User: What surface does this minibinder cover on its target, a response regulator from Alphaproteobacteria?

Target: MSNYYNFRNLDIIFVDDNKNMHALIKNLLLAMNIVNSRGCFDAESCFEEMREEPPDLIITDLSLNPENGLELIRRIRQGEHGVDRYTPILVLSGQTNIKDVLAARDAGATEFLAKPVSVGSLHDRMVWMVENPRPFIKASTYIGPDRRRAMRGYEGMERRK

Starting binder: MTEKEEIVEALADEIEELGITPEELAADLTLFFADSGSEEDQKELAEFLADVRALWEERKAAQ

Predicted structure:
Amino acid sequence: MSNYYNFRNLDIIFVDDNKNMHALIKNLLLAMNIVNSRGCFDAESCFEEMREEPPDLIITDLSLNPENGLELIRRIRQGEHGVDRYTPILVLSGQTNIKDVLAARDAGATEFLAKPVSVGSLHDRMVWMVENPRPFIKASTYIGPDRRRAMRGYEGMERRK
Amino acid sequence: MTEKEEIVEALADEIEELGITPEELAADLTLFFADSGSEEDQKELAEFLADVRALWEERKAAQ
Repeated sequence: MSNYYNFRNLDIIFVDDNKNMHALIKNLLLAMNIVNSRGCFDAESCFEEMREEPPDLIITDLSLNPENGLELIRRIRQGEHGVDRYTPILVLSGQTNIKDVLAARDAGATEFLAKPVSVGSLHDRMVWMVENPRPFIKASTYIGPDRRRAMRGYEGMERRK
Repeated sequence: MTEKEEIVEALADEIEELGITPEELAADLTLFFADSGSEEDQKELAEFLADVRALWEERKAAQ
């Protein structure tokens, strides 16, 4: 672990309809000295918490009831209920096939983390998100982090050959 | 057409829609998928991206 970040003051919303996941994630965050986390079991409570106080990060599962997590992400990116559409969103998923990864990206997720989650894997992904902030784009069919990263920022210069 | 072929087609369409290269798409997906998944998942992603590049080159040659 080459970088140290103090996440103590991060305010995190975790969304999952499974209470065992809430206990797990809460314990992982506490192990990272993050004490300001709010658990939500569905999309509507997520929006309620976001309106009351905007979080620094949303961590969400995709398997939510009655609304799936992809739709939650899309609604956040559209700024429903006046929430901050730029809020970083980390998706946790047990499905790592390309279709599920693409669906999360296309819905506007900031980053993706495969289950099972450990303190190390969660910490390293959060460090990655801090070190690699993503510009935001709004187009006719997509609202979310710029999916053209790493090349448009530096390879946009003309090449003479 | 298989599910893999449908996804390959959709990504090739995305490359054309966004006016990017297969390398730019690959970089985004590689960074997004990053340390997630198994070595088998990462190998599958790499093979998948190669299929997307091959289709894009085929379409470009036909223009």

Model: It covers a hydrophobic patch around the target's Ile98, Val101, Leu102 and Phe112, and an arginine-rich area that includes Arg105, Arg134 and the loop from Arg147 to Arg149. The binder has three helices and 63 residues, so any higher residue number belongs to the target. All structures and binding outcomes here are computed predictions, with no experimental measurement behind them.

User: What does E14W/L18Y/I20D do to the starting binder?

Model: This variant is predicted to be very harmful. Originally, binder Glu14 forms salt bridges with target Arg105 and Arg147, Leu18 grazes the arginine loop, and Ile20 rests against Arg148. The variant cannot be placed reliably on the target, so there are no new contacts to interpret, and no single substitution can be blamed. The start remains the incumbent, the best design so far.

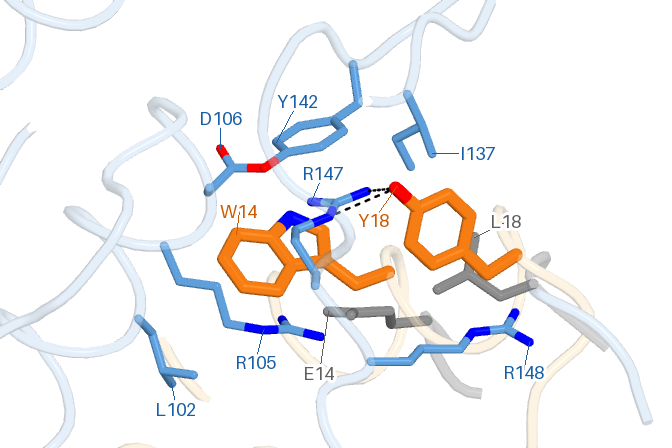
E14W and L18Y near target Arg105, Arg147 and Arg148, with old side chains gray, new ones orange and target residues blue. Here and below, any dashes link polar atoms that lie close in one sampled model; the description keeps to bonds found in a majority of the models.

User: What about F48V?

Model: It is predicted to be very helpful. Both phenylalanine and valine at this helix 3 position touch target Ile98. With valine, binder Phe33 and Glu44 also reach Ile98, and Phe33 leaves Thr96. The smaller side chain may let its neighbors close around Ile98. F48V is carried forward.

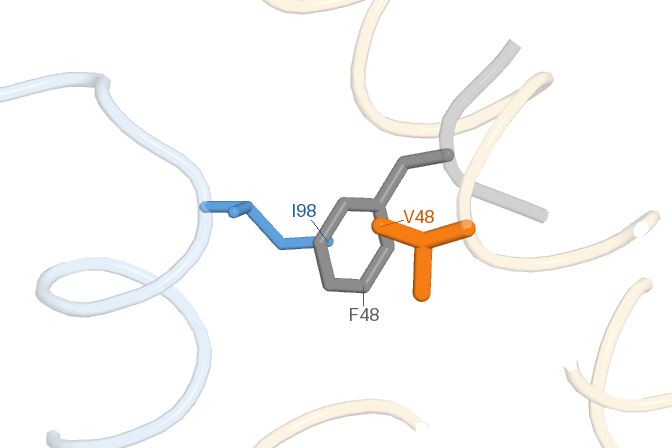
F48V beside target Ile98.

User: And L31G, in helix 2?

Model: The substitution is predicted to be harmless, with no real gain, so the incumbent stays. Glycine gives up leucine's packing against target Trp128 and Arg149 but keeps the backbone hydrogen bond to Arg125. That suggests the leucine side chain contributes little.

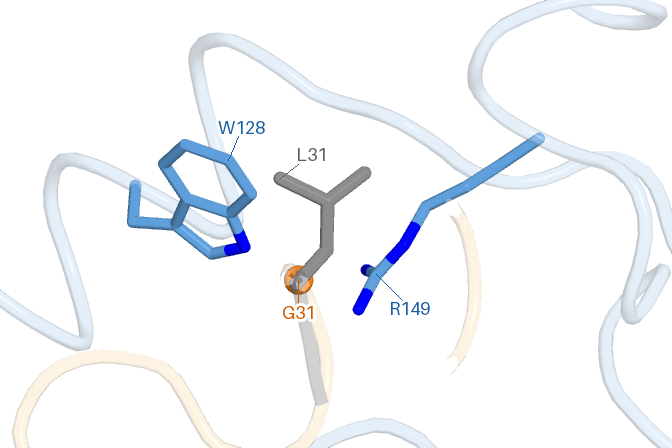
L31G with target Trp128 and Arg149.

User: How does D35E fare?

Model: It is predicted to be neutral and is not kept. Neither aspartate nor the longer glutamate holds a lasting target contact from this binder loop, which may be why the extra reach changes little.

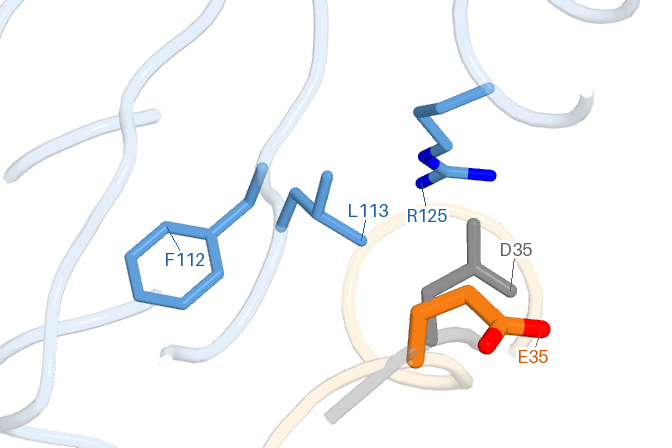
D35E near target Phe112, Leu113 and Arg125.

User: What happens with F32I/S36H/D41Y?

Model: Together they are predicted to be harmless, though no improvement. Binder Phe32 lies against a broad stretch of the target, including Val101, Ala104, Arg105 and Phe112. Isoleucine keeps only part of that and adds Arg149. His36 loses serine's faint touch on Ala114, while Tyr41 trades a hydrogen bond to Thr96 for packing that extends to Ile98 and Val101. The binder shifts, and its Asp28 loses salt bridges to Arg105 and Arg134 as Phe33 gains Phe112 and Ala114. Gains may offset losses, and the incumbent stands.

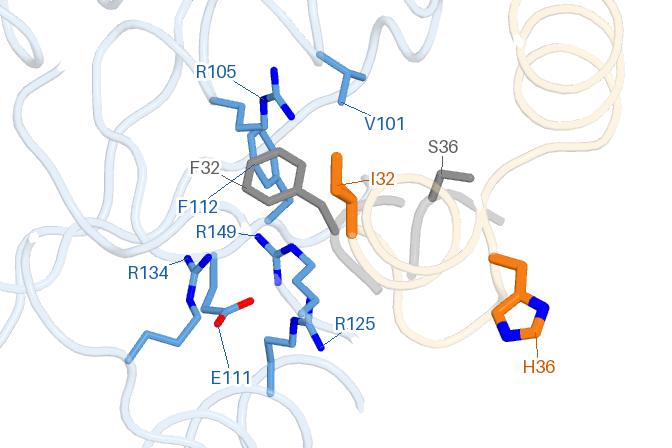
F32I and S36H with target Val101, Arg105, Phe112 and Arg149.

User: What about D41T alone?

Model: This one is predicted to be strongly helpful. In helix 3, Asp41 hydrogen-bonds to and leans on target Thr96. Threonine bonds to the Thr96 backbone and also packs against Ile98. Having both a hydroxyl and a methyl group plausibly suits this border between polar and hydrophobic surface. Elsewhere, binder Ile7 moves from Lys99 to Leu102. The incumbent now carries D41T/F48V.

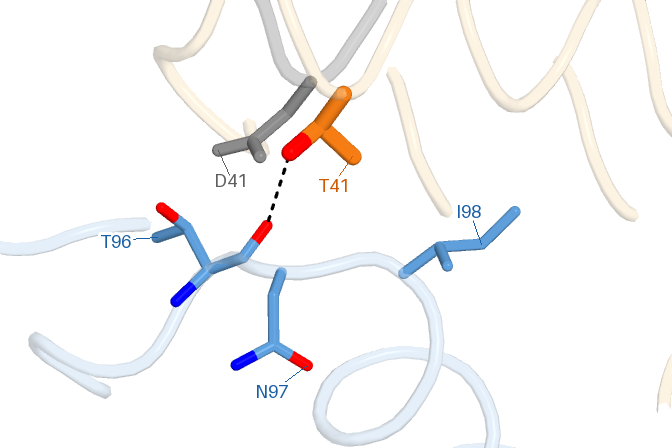
D41T beside target Thr96, Asn97 and Ile98.

User: How does D35G compare with that?

Model: It is predicted to make little difference and is not adopted. In this incumbent, binder Asp35 does engage the target, including a salt bridge to Arg125 and hydrogen bonds to Tyr154 and the Met157 backbone. Glycine retains only the backbone-to-backbone hydrogen bond with Ala114. The contacts do not explain why losing so much costs so little.

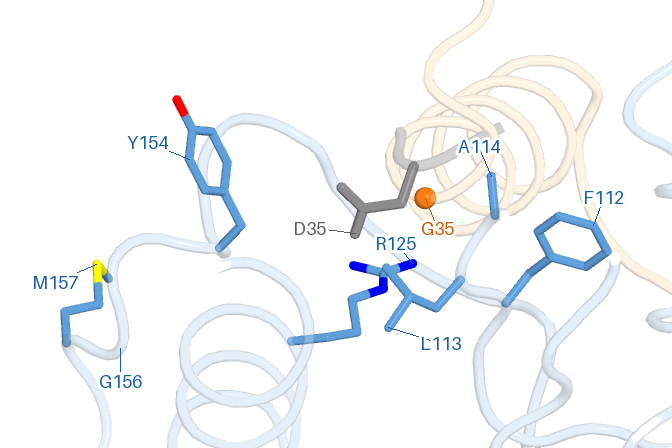
D35G with target Ala114, Arg125, Tyr154 and Met157.

User: And F33L?

Model: Leucine here is predicted to be harmful. From helix 2, Phe33 covers target Ile98, Val101 and Leu102, whereas leucine touches Val101 and Phe112. It is still hydrophobic, but probably too small to span the patch as the ring does. Phe33 stays.

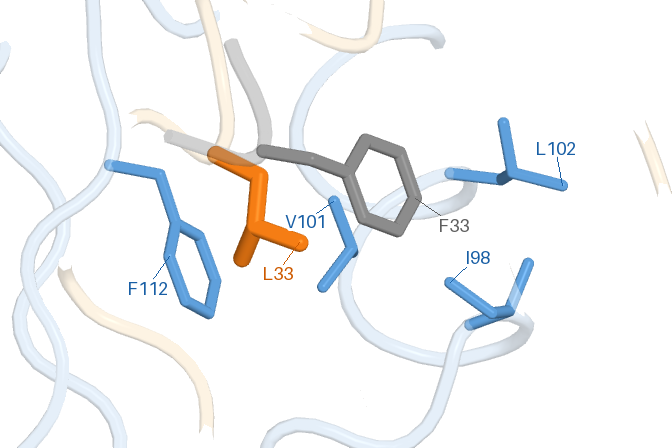
F33L among target Ile98, Val101, Leu102 and Phe112.

User: What does D28P do?

Model: It is predicted to be severely harmful and is rejected. Binder Asp28 forms salt bridges with target Arg105, Arg134 and Arg149, plus a backbone hydrogen bond to Arg149. Proline merely rests against Arg148 and Arg149. The likely cost is the loss of a negative charge amid the arginines, and proline may also strain helix 2 at this point.

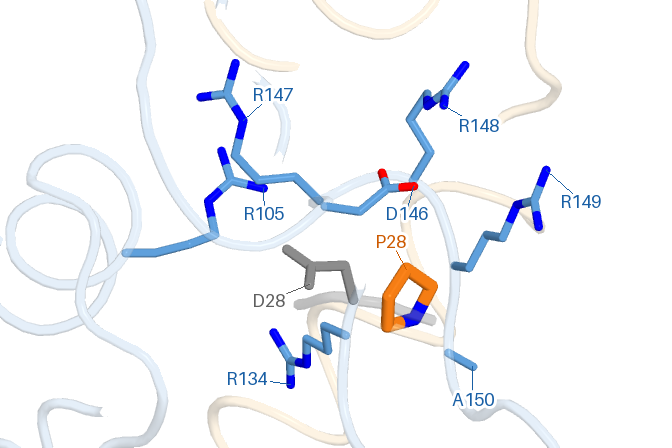
D28P with target Arg105, Arg134, Arg148 and Arg149.

User: What about E24Q?

Model: Removing this charge is predicted to be harmless, but brings no advantage over the incumbent. Glu24, in helix 2, lies against target Arg148 without a salt bridge, and glutamine does the same. An acid near an arginine apparently need not be contributing through its charge.

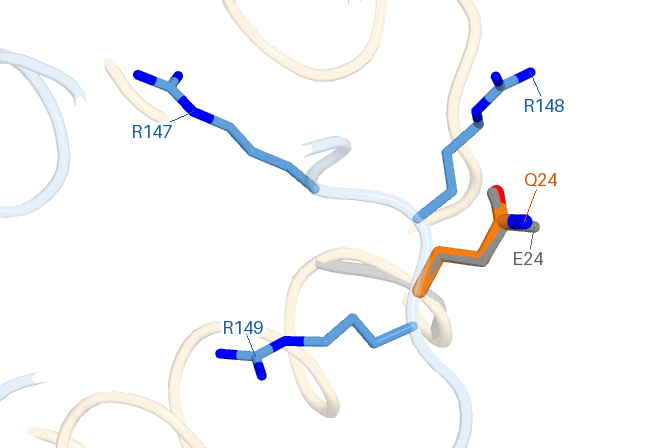
E24Q beside target Arg147, Arg148 and Arg149.

User: How does L31P/S36V/Q42L fare?

Model: The combination is predicted to be helpful. Binder Pro31 preserves leucine's contacts with target Trp128 and Arg149 and the backbone bond to Arg125. Val36 settles against Thr96, where serine only skimmed the surface, and position 42 has no stable target contact before or after. Firmer loop packing or a stiffer backbone could contribute, but no substitution is tested alone. All three join the incumbent.

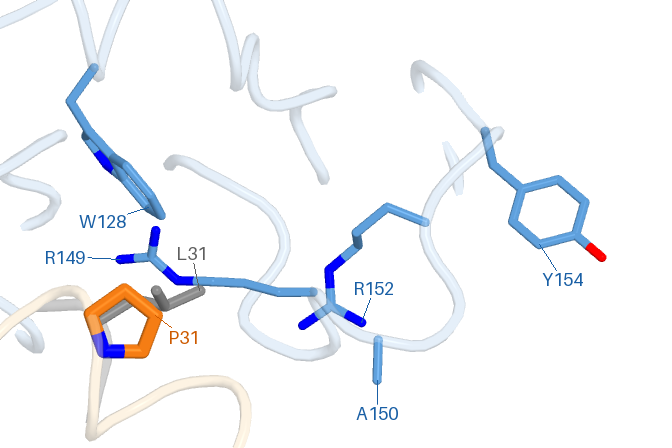
L31P with target Trp128 and Arg149.

User: And E3K/L25F/F33I?

Model: That variant is predicted to be very harmful and is dropped. Binder Glu3 touches target Lys99, while the like-charged Lys3 finds no steady partner. Phe25 meets Arg105 more fully than leucine does, but Ile33 only brushes Val101, giving up the ring's hold on Ile98 and Leu102. Binder Asp28 also loses its salt bridges to Arg105 and Arg134. A cost at position 33 would agree with F33L, though the blame cannot be divided.

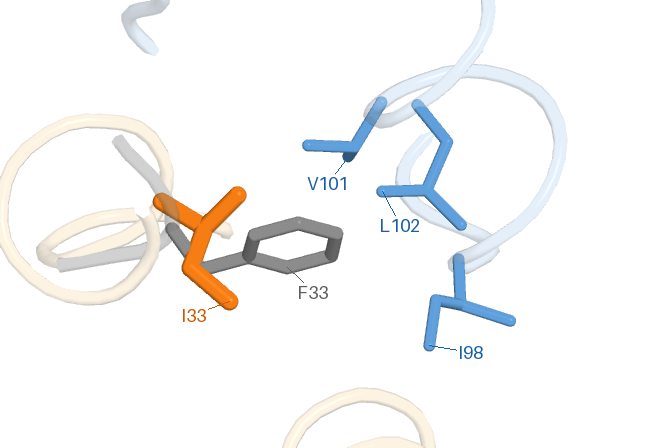
F33I with target Ile98, Val101 and Leu102.

User: What happens with E17S/F32L/E44G?

Model: These are predicted to be strongly harmful together, so the incumbent holds. Binder Leu32 keeps only target Val101 and Arg105 from phenylalanine's broad footprint and loses the backbone bond to Arg125. Gly44 nearly lets go of Ile98, and Ser17 loses a marginal contact with Thr141. Thinner packing is a plausible cause. The earlier variant containing F32I gains contacts on Ile98, whereas this one loses them, which may explain the different outcomes.

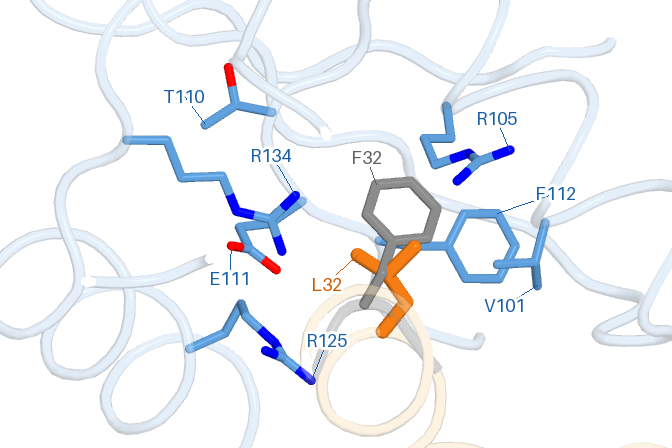
F32L with target Val101, Arg105, Phe112 and Arg125.

User: What about L45I?

Model: It is predicted to be very harmful, and Leu45 stays. Both isomers touch target Ile98 from helix 3, so the local contact does not explain the result. Farther away, binder Asp28 and Phe32 lose their backbone hydrogen bonds to Arg149 and Arg125, respectively. Isoleucine branches closer to the backbone and may disturb how the helices sit together.

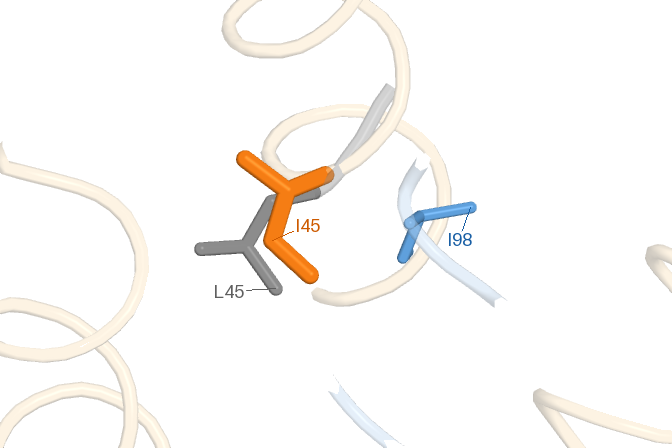
L45I beside target Ile98.

User: What does D35G do in the present incumbent?

Model: Again it is predicted to be harmless, without earning a place. Glycine loses aspartate's salt bridge to target Arg125 and its contact with Leu113, while the backbone bond to Ala114 persists. The side chain appears dispensable in both settings.

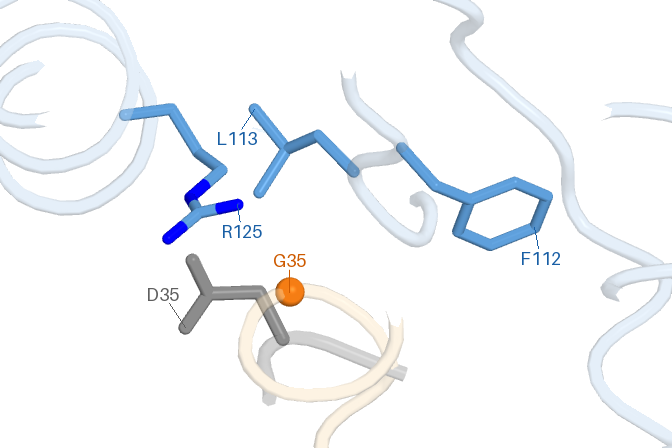
D35G near target Phe112, Leu113 and Arg125.

User: And E14Y/D35G/V36S?

Model: This set is predicted to be highly harmful and is not kept. In helix 1, Tyr14 replaces glutamate's salt bridges to target Arg105 and Arg147 with glancing contacts on Arg105 and Ala139. Gly35 keeps the Ala114 bond, and Ser36 still touches Thr96 while adding Phe112. Binder Asp28 also loses Arg149. Since D35G alone is neutral, the lost charge at position 14 is a reasonable suspect, although V36S or the combination may contribute.

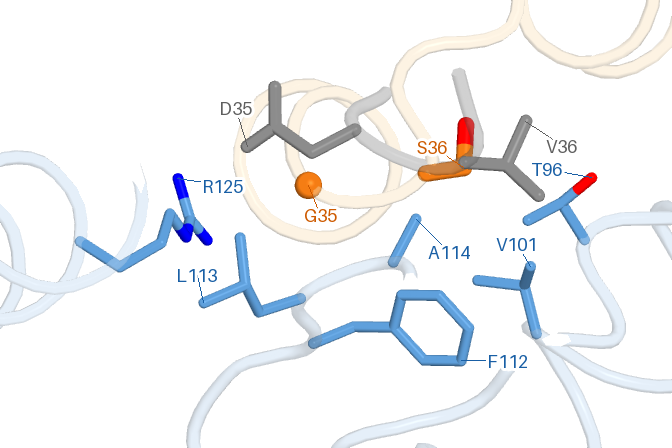
D35G and V36S with target Thr96, Phe112, Ala114 and Arg125.

User: How does I20D fare by itself?

Model: It is predicted to be harmful, leaving the incumbent unchanged. Ile20, in the loop after helix 1, packs against target Arg148, whereas aspartate forms salt bridges with Arg148 and Arg152. Those pairings may not repay the loss of nonpolar packing and the cost of stripping water from a charge.

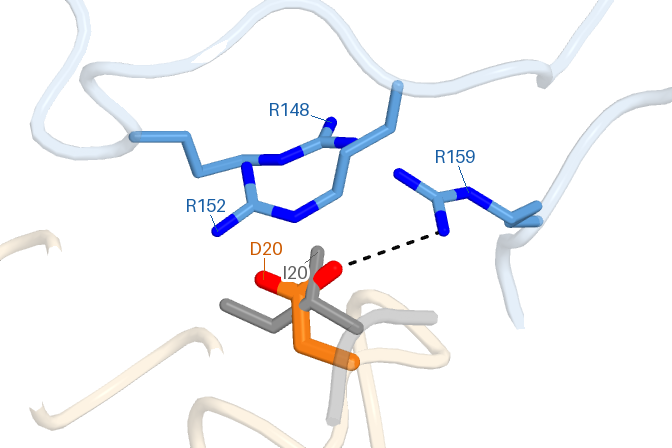
I20D with target Arg148, Arg152 and Arg159.

User: Which design comes out best overall?

Model: The one carrying L31P/S36V/D41T/Q42L/F48V. It is predicted to bind far better than the start, with a confidently modelled interface.

Its sequence: MTEKEEIVEALADEIEELGITPEELAADLTPFFADVGSEETLKELAEVLADVRALWEERKAAQ

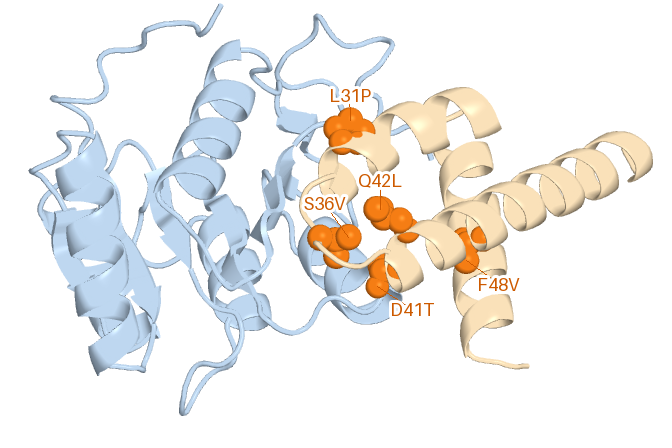
The whole final complex, with the target pale blue, the binder pale orange and side chains that differ from the start as orange spheres.

User: What does this target want from a binder?

Model: The predictions favor well-placed acids facing the target's arginines: binder Asp28 against Arg105, Arg134 and Arg149, and probably Glu14 against Arg105 and Arg147, though Glu14 is only changed alongside other residues. More negative charge is not automatically better, as position 20 favors isoleucine over aspartate.

On the hydrophobic patch, they favor an aromatic ring at binder position 33, with Thr41, Leu45 and a small Val48 fitted around target Ile98. Binder Phe32 provides broad packing, although one variant does about as well without it. Pro31, Val36 and Leu42 are favored as a group, while positions 24, 31 and 35 tolerate change, with 31 and 35 offering backbone hydrogen bonds that even glycine can make.

The predictions argue against proline in place of Asp28, a smaller aliphatic residue at 33, isoleucine at 45 and a bulky ring at 48.